Interviewer: The target is a bacterial PD(D/E)XK endonuclease domain-containing protein.

Its sequence is: MHSLNKGKMGELAVQKSLIEQGYNIYAPVVDSDQVDLVVELTSGTMKRVQIKTVTELKRGTSIEVSLTKYKNTNRIDVVAVYFLPKNIIAYYPYDNSHALSLAITTGKNNQTKNRKWFYSYDRFPEFS

The starting binder is: MTKLEKLKAIAGDMLPLEVADKYADAMGIEDFDLVLKAYRQIPEDTSNEELIDELAKKVEELEQ

Structure prediction before any mutation:
């Protein structure tokens, strides 16, 4: 069971979700360490997606992923985060950060104003 | 106002890992894995202001 490729589970989950939402999607023929999927918008614009599978919360409240590999590369447009325990996906428009954190639950200190919430990113982002 | 003081002024609403990300940018640290290593050593119940101070301390220790 745990010999399963969790990365592959994330790829399949994201592909299924985007197909259900009505997107045309494309997979790279050559395995790239940057782009896992391409999404065609209704405008015809193509968006490059990096998929991250997360299996546990950090600090009891949030997902945390490192994005250092993608910073300043201009190689990706969206980070799709698959949170495996709940079978949910967030689509974050990549902003050239070193890392991404999205809250799933409220922390003990109730600091929630301007917080980035996982569930707020449940649909593929709109682009101009 | 120092770079760290400016970060503390805006950090209270951020998730802790975002604070660490902004810390790396503010200090010009190219090796985020170093900052992340420091971040993981800091107790999870640390406030964002304390987190910034602890990051500065632990990153300095790791660079030695």
């Amino acid at each position: 069971m745990h010999s399963l490729n969790k990365g592959k589970m994330g790829e399949l989950a994201v592909q299924k979700s985007l197909i259900e939402q009505g997107y045309n999607i494309y997979a790279p023929v050559v395995d790239s360490d940057q782009v896992d999927l391409v999404v065609e918008l209704t405008s015809g614009t193509m968006k490059r997606v990096q998929i991250k599978t997360v299996t546990e919360l950090k600090r009891g409240t949030s997902i945390e992923v490192s994005l250092t590999k993608y910073k300043n590369t201009n190689r990706i447009d969206v980070v799709a985060v698959y949170f495996l325990p709940k079978n949910i996906i967030a689509y974050y428009p990549y902003d050239n950060s070193h890392a991404l954190s999205l809250a799933i639950t409220t922390g003990k200190n109730n600091q929630t104003k301007n917080r980035k919430w996982f569930y707020s990113y449940d649909r593929f982002p709109e682009f101009s | 106002m120092t770079k760290l003081e400016k970060l503390k002024a805006i950090a209270g609403d951020m998730l802790p890992l975002e604070v660490a990300d902004k810390y790396a940018d503010a200090m010009g640290i190219e090796d985020f894995d170093l900052v992340l290593k420091a971040y993981r050593q800091i107790p999870e119940d640390t406030s964002n202001e304390e987190l910034i101070d602890e990051l500065a301390k632990k990153v300095e220790e790791l660079e030695q």

Nothing here is measured in an assay; all structures and effects on binding are a model's predictions.

The first step is R40K, in the binder's third helix. What happens?

Designer: Predicted binding stays about the same, so the baseline keeps arginine. R40 forms a salt bridge with target E64 but also lies near the positive charge of target K58. Lysine makes no lasting contact, so losing an attraction and a repulsion together may even out.

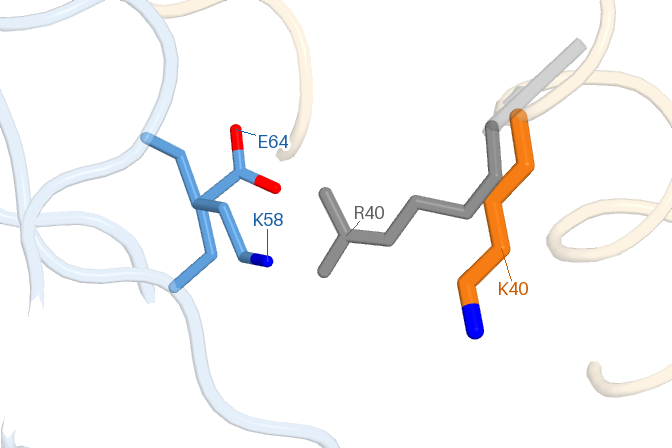
R40K beside target K58 and E64, with the old side chain gray, the new one orange and target residues blue. Dashes in these pictures mark polar contacts in a single prediction; the text follows the consensus of the predictions, so the two can differ.

Interviewer: What about P43W, in the loop after that helix?

Designer: It is predicted to diminish binding. P43 only grazes target R59, and with tryptophan the binder has no reliable placement. So faint a contact doesn't explain the loss, though proline's rigidity may help shape the loop.

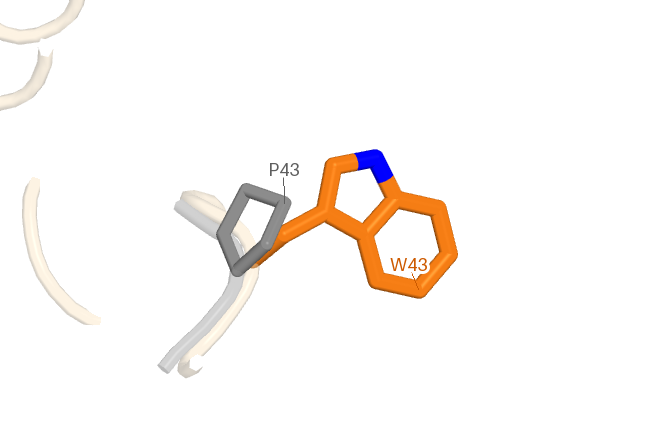
P43W, with no target residue near enough to be drawn.

Interviewer: And Y39N, in the third helix?

Designer: That edit is predicted to diminish binding sharply. Y39 hydrogen-bonds to target R59 and E64 and rests against both. Asparagine leaves the complex uncertain. It can form hydrogen bonds too, but probably lacks the reach and broad surface of tyrosine.

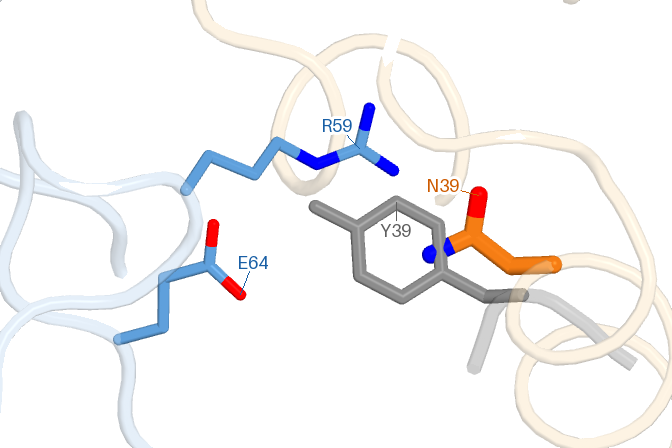
Y39N with target R59 and E64.

Interviewer: How does the loop edit E44G fare?

Designer: Predicted binding diminishes greatly. E44 lies against target R59 and hydrogen-bonds to it through its own backbone. Glycine could in principle keep that bond, yet no dependable bound arrangement emerges. Lost packing, lost charge or a looser loop could each contribute.

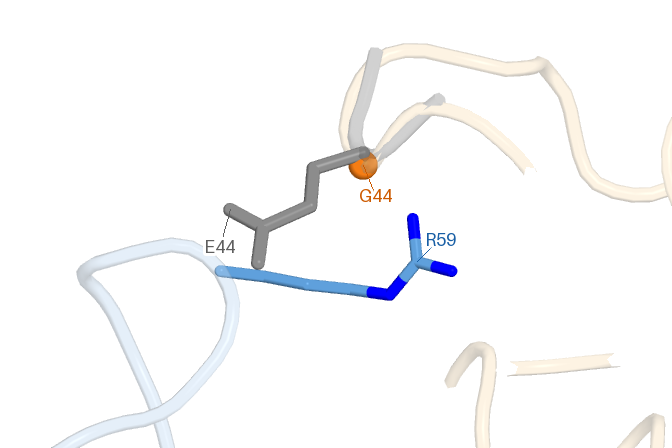
E44G laid onto the earlier design's pose, with target R59.

Interviewer: What does A24V do in the second helix?

Designer: It is predicted to diminish binding. A24 just brushes target H98, and the valine variant cannot be placed with confidence. A branched side chain may crowd this spot or suit the helix less well, but the contacts don't settle it.

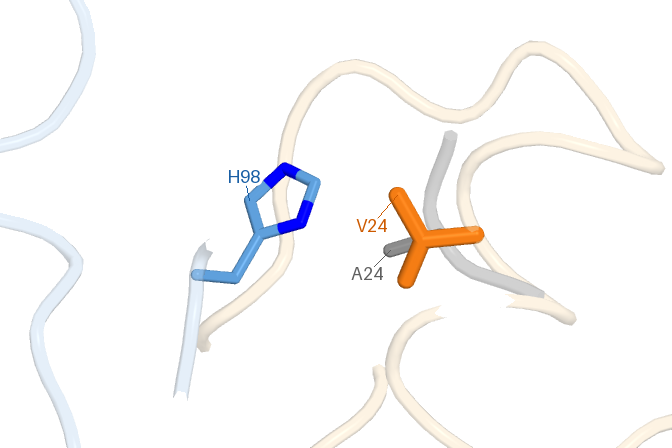
A24V beside target H98.

Interviewer: Back in the loop, what comes of E44Q?

Designer: Binding is predicted to diminish steeply. Glutamine is nearly the size of glutamate and could offer target R59 the same backbone, yet the binder's position becomes uncertain. Together with the glycine result, this suggests that negative charge near that arginine matters.

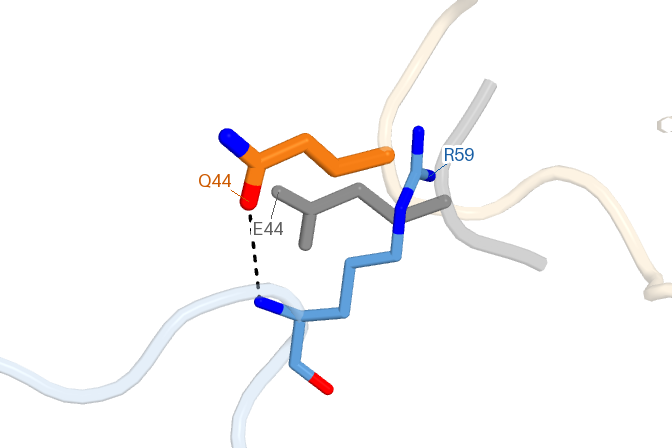
E44Q beside target R59.

Interviewer: And E18K, in the second helix?

Designer: The edit is predicted to diminish binding. E18 forms a salt bridge with target K116, whereas the lysine variant has no convincing fit. Reversing the charge presumably turns an attraction into a repulsion.

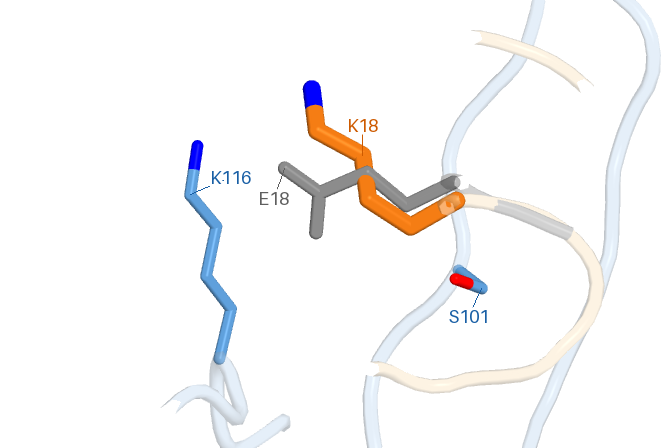
E18K with target S101 and K116.

Interviewer: What happens with Y39K?

Designer: Predicted binding diminishes, though less than with asparagine. Tyrosine's contacts with target R59 and E64 give way to an ill-defined complex. Lysine's length and possible attraction to E64 might compensate in part, but it has no ring to lay against them.

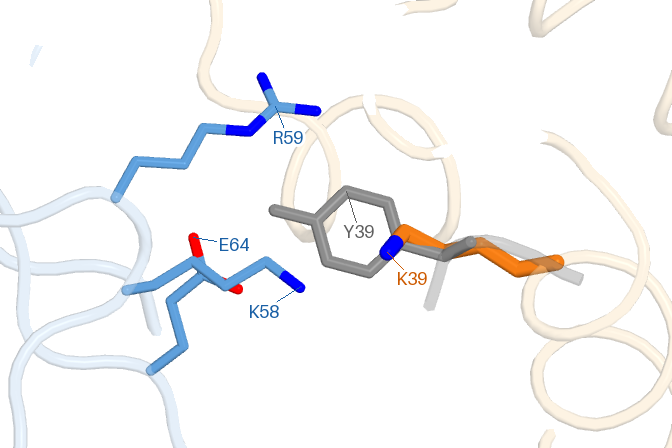
Y39K with target K58, R59 and E64.

Interviewer: How about L15I, in the loop before the second helix?

Designer: It is predicted to diminish binding severely. L15 nestles among target S62, S101, L102, A103 and R115, while isoleucine yields no trustworthy placement. The two are equal in size and similarly hydrophobic, so shape is the likely issue: isoleucine branches closer to the backbone.

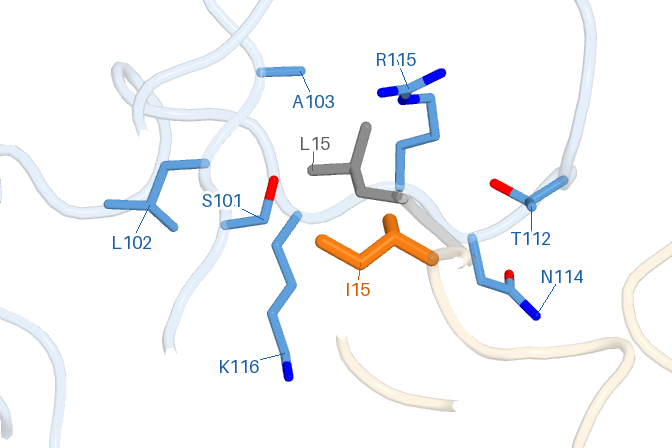
L15I amid target residues including S101, L102, A103 and R115.

Interviewer: And Y39D?

Designer: Binding is predicted to diminish greatly, and the starting design remains the baseline. The model cannot settle on a complex. Aspartate is probably too short to span target R59 and E64 as tyrosine does, and its charge may repel E64.

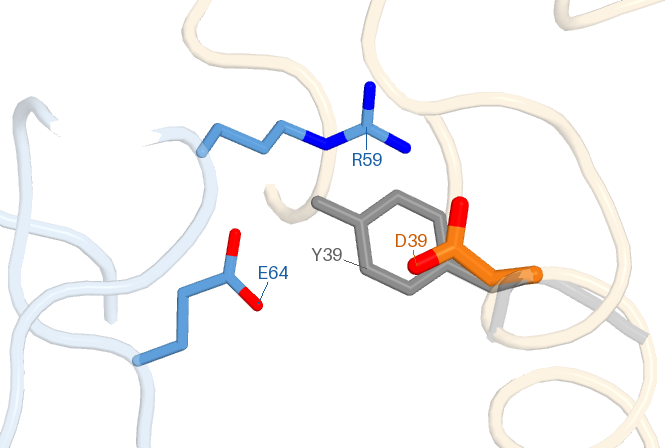
Y39D laid onto the earlier design's pose, with target R59 and E64.

Interviewer: What does L17F do in the second helix?

Designer: It is predicted to boost binding, and it joins the baseline. Phenylalanine keeps leucine's packing against target E64, A99 and S101 and also reaches V65. Nearby, binder D21 gains packing against target A99 and a hydrogen bond to its backbone. The larger, flat ring seems to cover this patch of strands more fully.

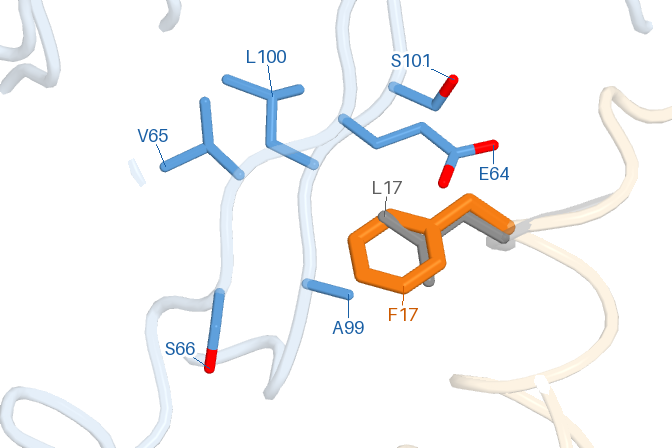
L17F with target residues including E64, V65, A99 and S101.

Interviewer: And D21S, one turn along that helix?

Designer: This edit is also predicted to boost binding, so the baseline now carries L17F and D21S. Serine keeps aspartate's hydrogen bonds to the backbone of target H98 and A99, and still touches A99. It gives up packing against target S97 and H98, plus a bond to the H98 side chain. Elsewhere, the backbone of binder I10 gains a hydrogen bond to target N114. A small, neutral hydroxyl may serve the target's backbone without the cost of burying a charge.

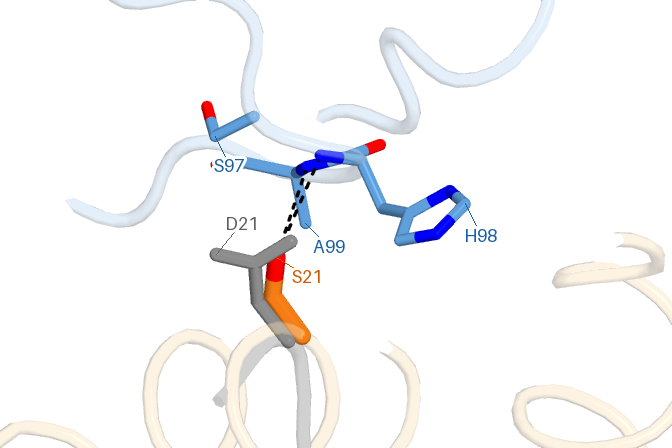
D21S with target S97, H98 and A99.

Interviewer: How does L15F compare with that baseline?

Designer: It is predicted to diminish binding. The ring keeps most of leucine's partners but trades target S62 for K116. Binder F17 shifts from target S101 to S66, while binder E18 picks up packing against S101 and a bond to its backbone. The backbones of binder I10 and D13 lose their hydrogen bonds to target N114 and R115, respectively. The extra bulk appears to displace the loop.

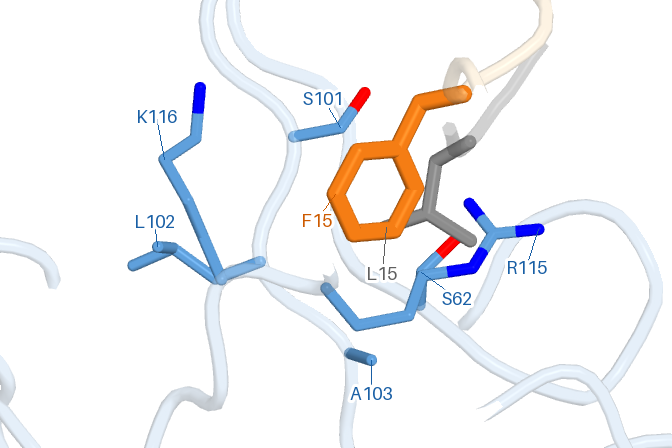
L15F with target S62, S101, L102, A103, R115 and K116.

Interviewer: What about the neighbouring edit, M14V?

Designer: Predicted binding diminishes. M14 only skims target N114 and R115, and valine holds no steady contact. The same I10 and D13 backbone bonds disappear, and binder L15 loses target S62. New contacts, from binder F17 to target S66 and from binder E44 to the backbone of target R59, apparently don't compensate. Valine's branching may reshape the loop.

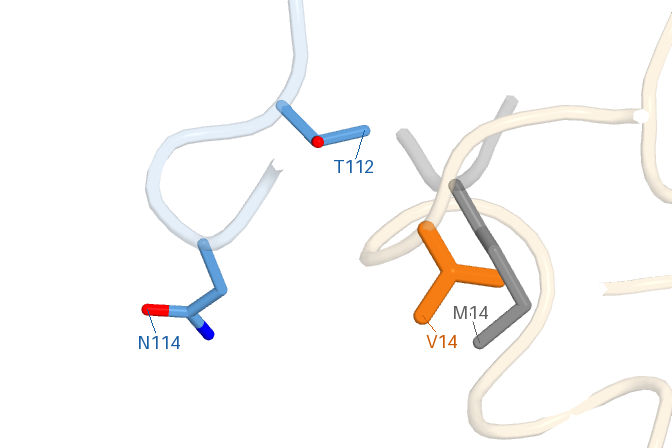
M14V with target T112 and N114.

Interviewer: What does E18K do on the current baseline?

Designer: Here it is predicted to diminish binding sharply. It again removes the glutamate that pairs with target K116, and the binder has no clear placement. The two retained edits don't seem to make that salt bridge dispensable.

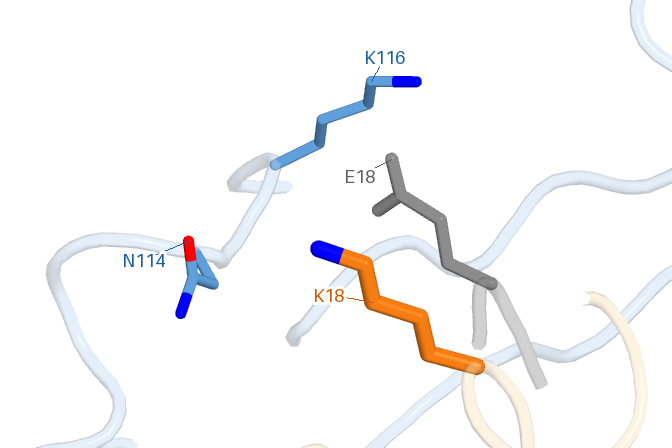
E18K with target N114 and K116.

Interviewer: And E30T, in the loop between the second and third helices?

Designer: Predicted binding is essentially unchanged, and the edit isn't kept. Both side chains merely graze target T68 and H98, which suggests a peripheral position. Binder Y39 loses its packing against target R59, with no clear cost in this step.

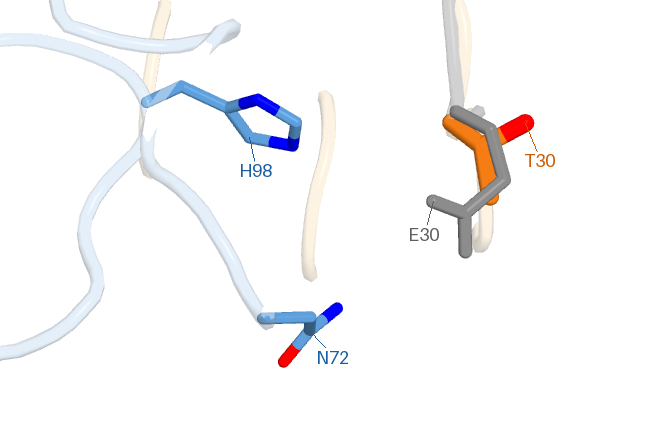
E30T with target N72 and H98.

Interviewer: How does E44R turn out?

Designer: It is predicted to diminish binding greatly. Where glutamate rests against target R59, arginine would bring a like charge, and no reliable complex results. Glycine, glutamine and arginine all remove the negative charge, which supports an electrostatic role for E44 even though no salt bridge is modelled.

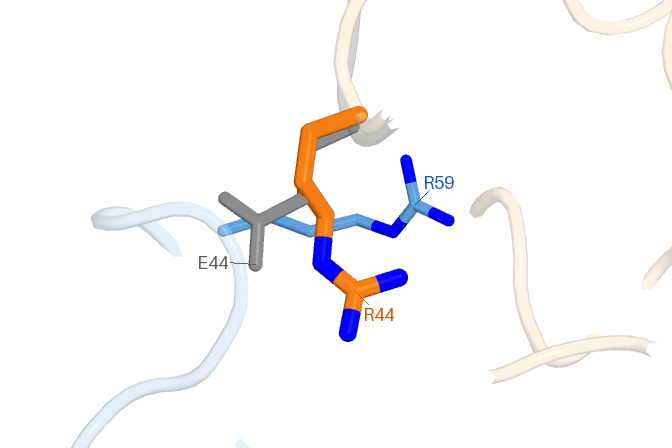
E44R laid onto the earlier design's pose, with target R59.

Interviewer: What about F17H?

Designer: Predicted binding diminishes steeply. F17 presses against target E64, V65, A99 and S101, while histidine leaves the binding arrangement unresolved. Its ring is smaller and more polar. Since leucine is tolerated here, hydrophobic bulk probably matters more than simply having a ring.

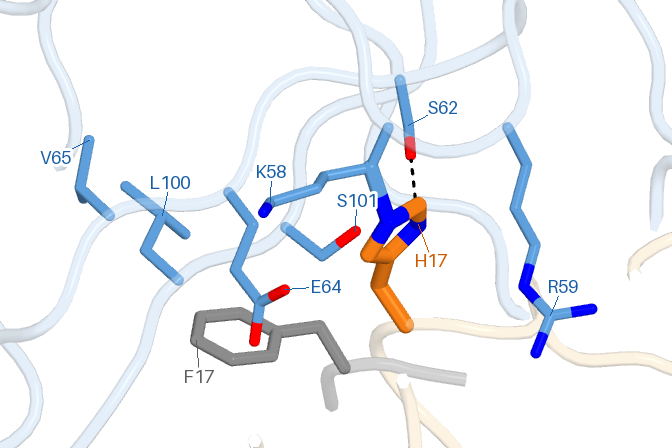
F17H with target residues including E64, V65, L100 and S101.

Interviewer: And F32L, in the third helix?

Designer: That edit is predicted to diminish binding severely. F32 sits against target T68, H98 and A99; leucine keeps only H98 and adds K71. Binder S21 loses its bond to the H98 backbone, and the backbone bonds from binder I10 and D13 go too. Binder F17 gains target L100 and binder D33 hydrogen-bonds to target T68, apparently without making up the difference. The broad ring may help seat the whole binder.

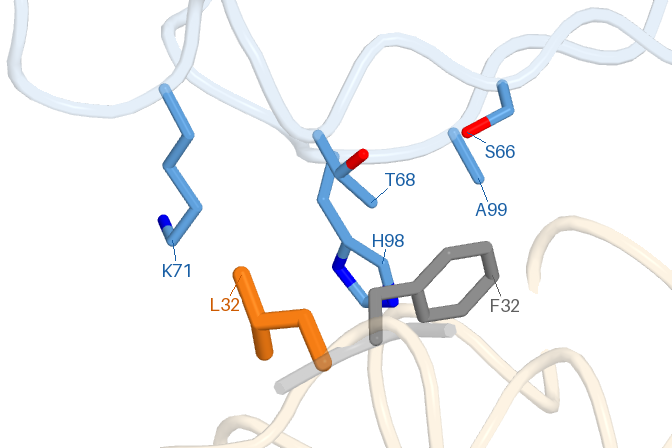
F32L with target S66, T68, K71, H98 and A99.

Interviewer: Which design comes out best overall?

Designer: The one carrying L17F and D21S. Together they are predicted to boost binding greatly over the start, and the interface is modelled with confidence.

Its sequence is: MTKLEKLKAIAGDMLPFEVASKYADAMGIEDFDLVLKAYRQIPEDTSNEELIDELAKKVEELEQ

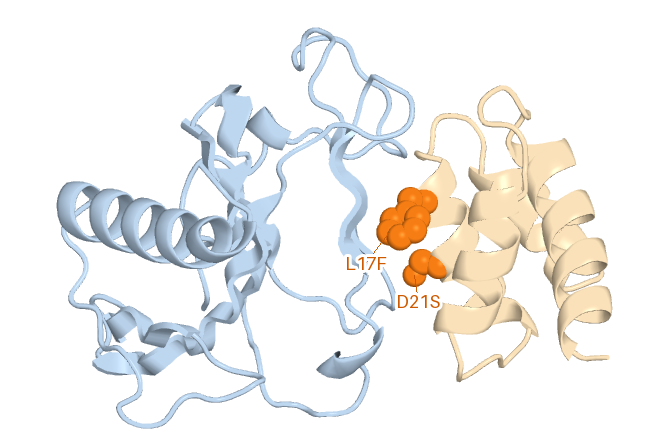
The final complex, with the target pale blue, the binder pale orange and the side chains changed by L17F and D21S as orange spheres.

Interviewer: So what does this target want from a binder?

Designer: The predictions favor hydrophobic side chains of particular shapes: leucine at binder position 15 against the target strand around S101 to A103, phenylalanine at 17 reaching target V65, and phenylalanine at 32 against target T68, H98 and A99. At 21, they prefer a small serine that bonds to the backbone of target H98 and A99.

Around that core, they favor tyrosine at 39 to span target R59 and E64, and glutamates at 18 and 44 facing target K116 and R59, respectively. Binder positions 30 and 40 each tolerate the one edit tried.

They argue against reversing the charge at 18, removing it at 44, replacing the rings at 32 and 39, or putting a polar ring at 17. They also disfavor isoleucine or phenylalanine at 15, and they call for care at binder M14, A24 and P43, where edits diminish predicted binding even though those residues hardly meet the target.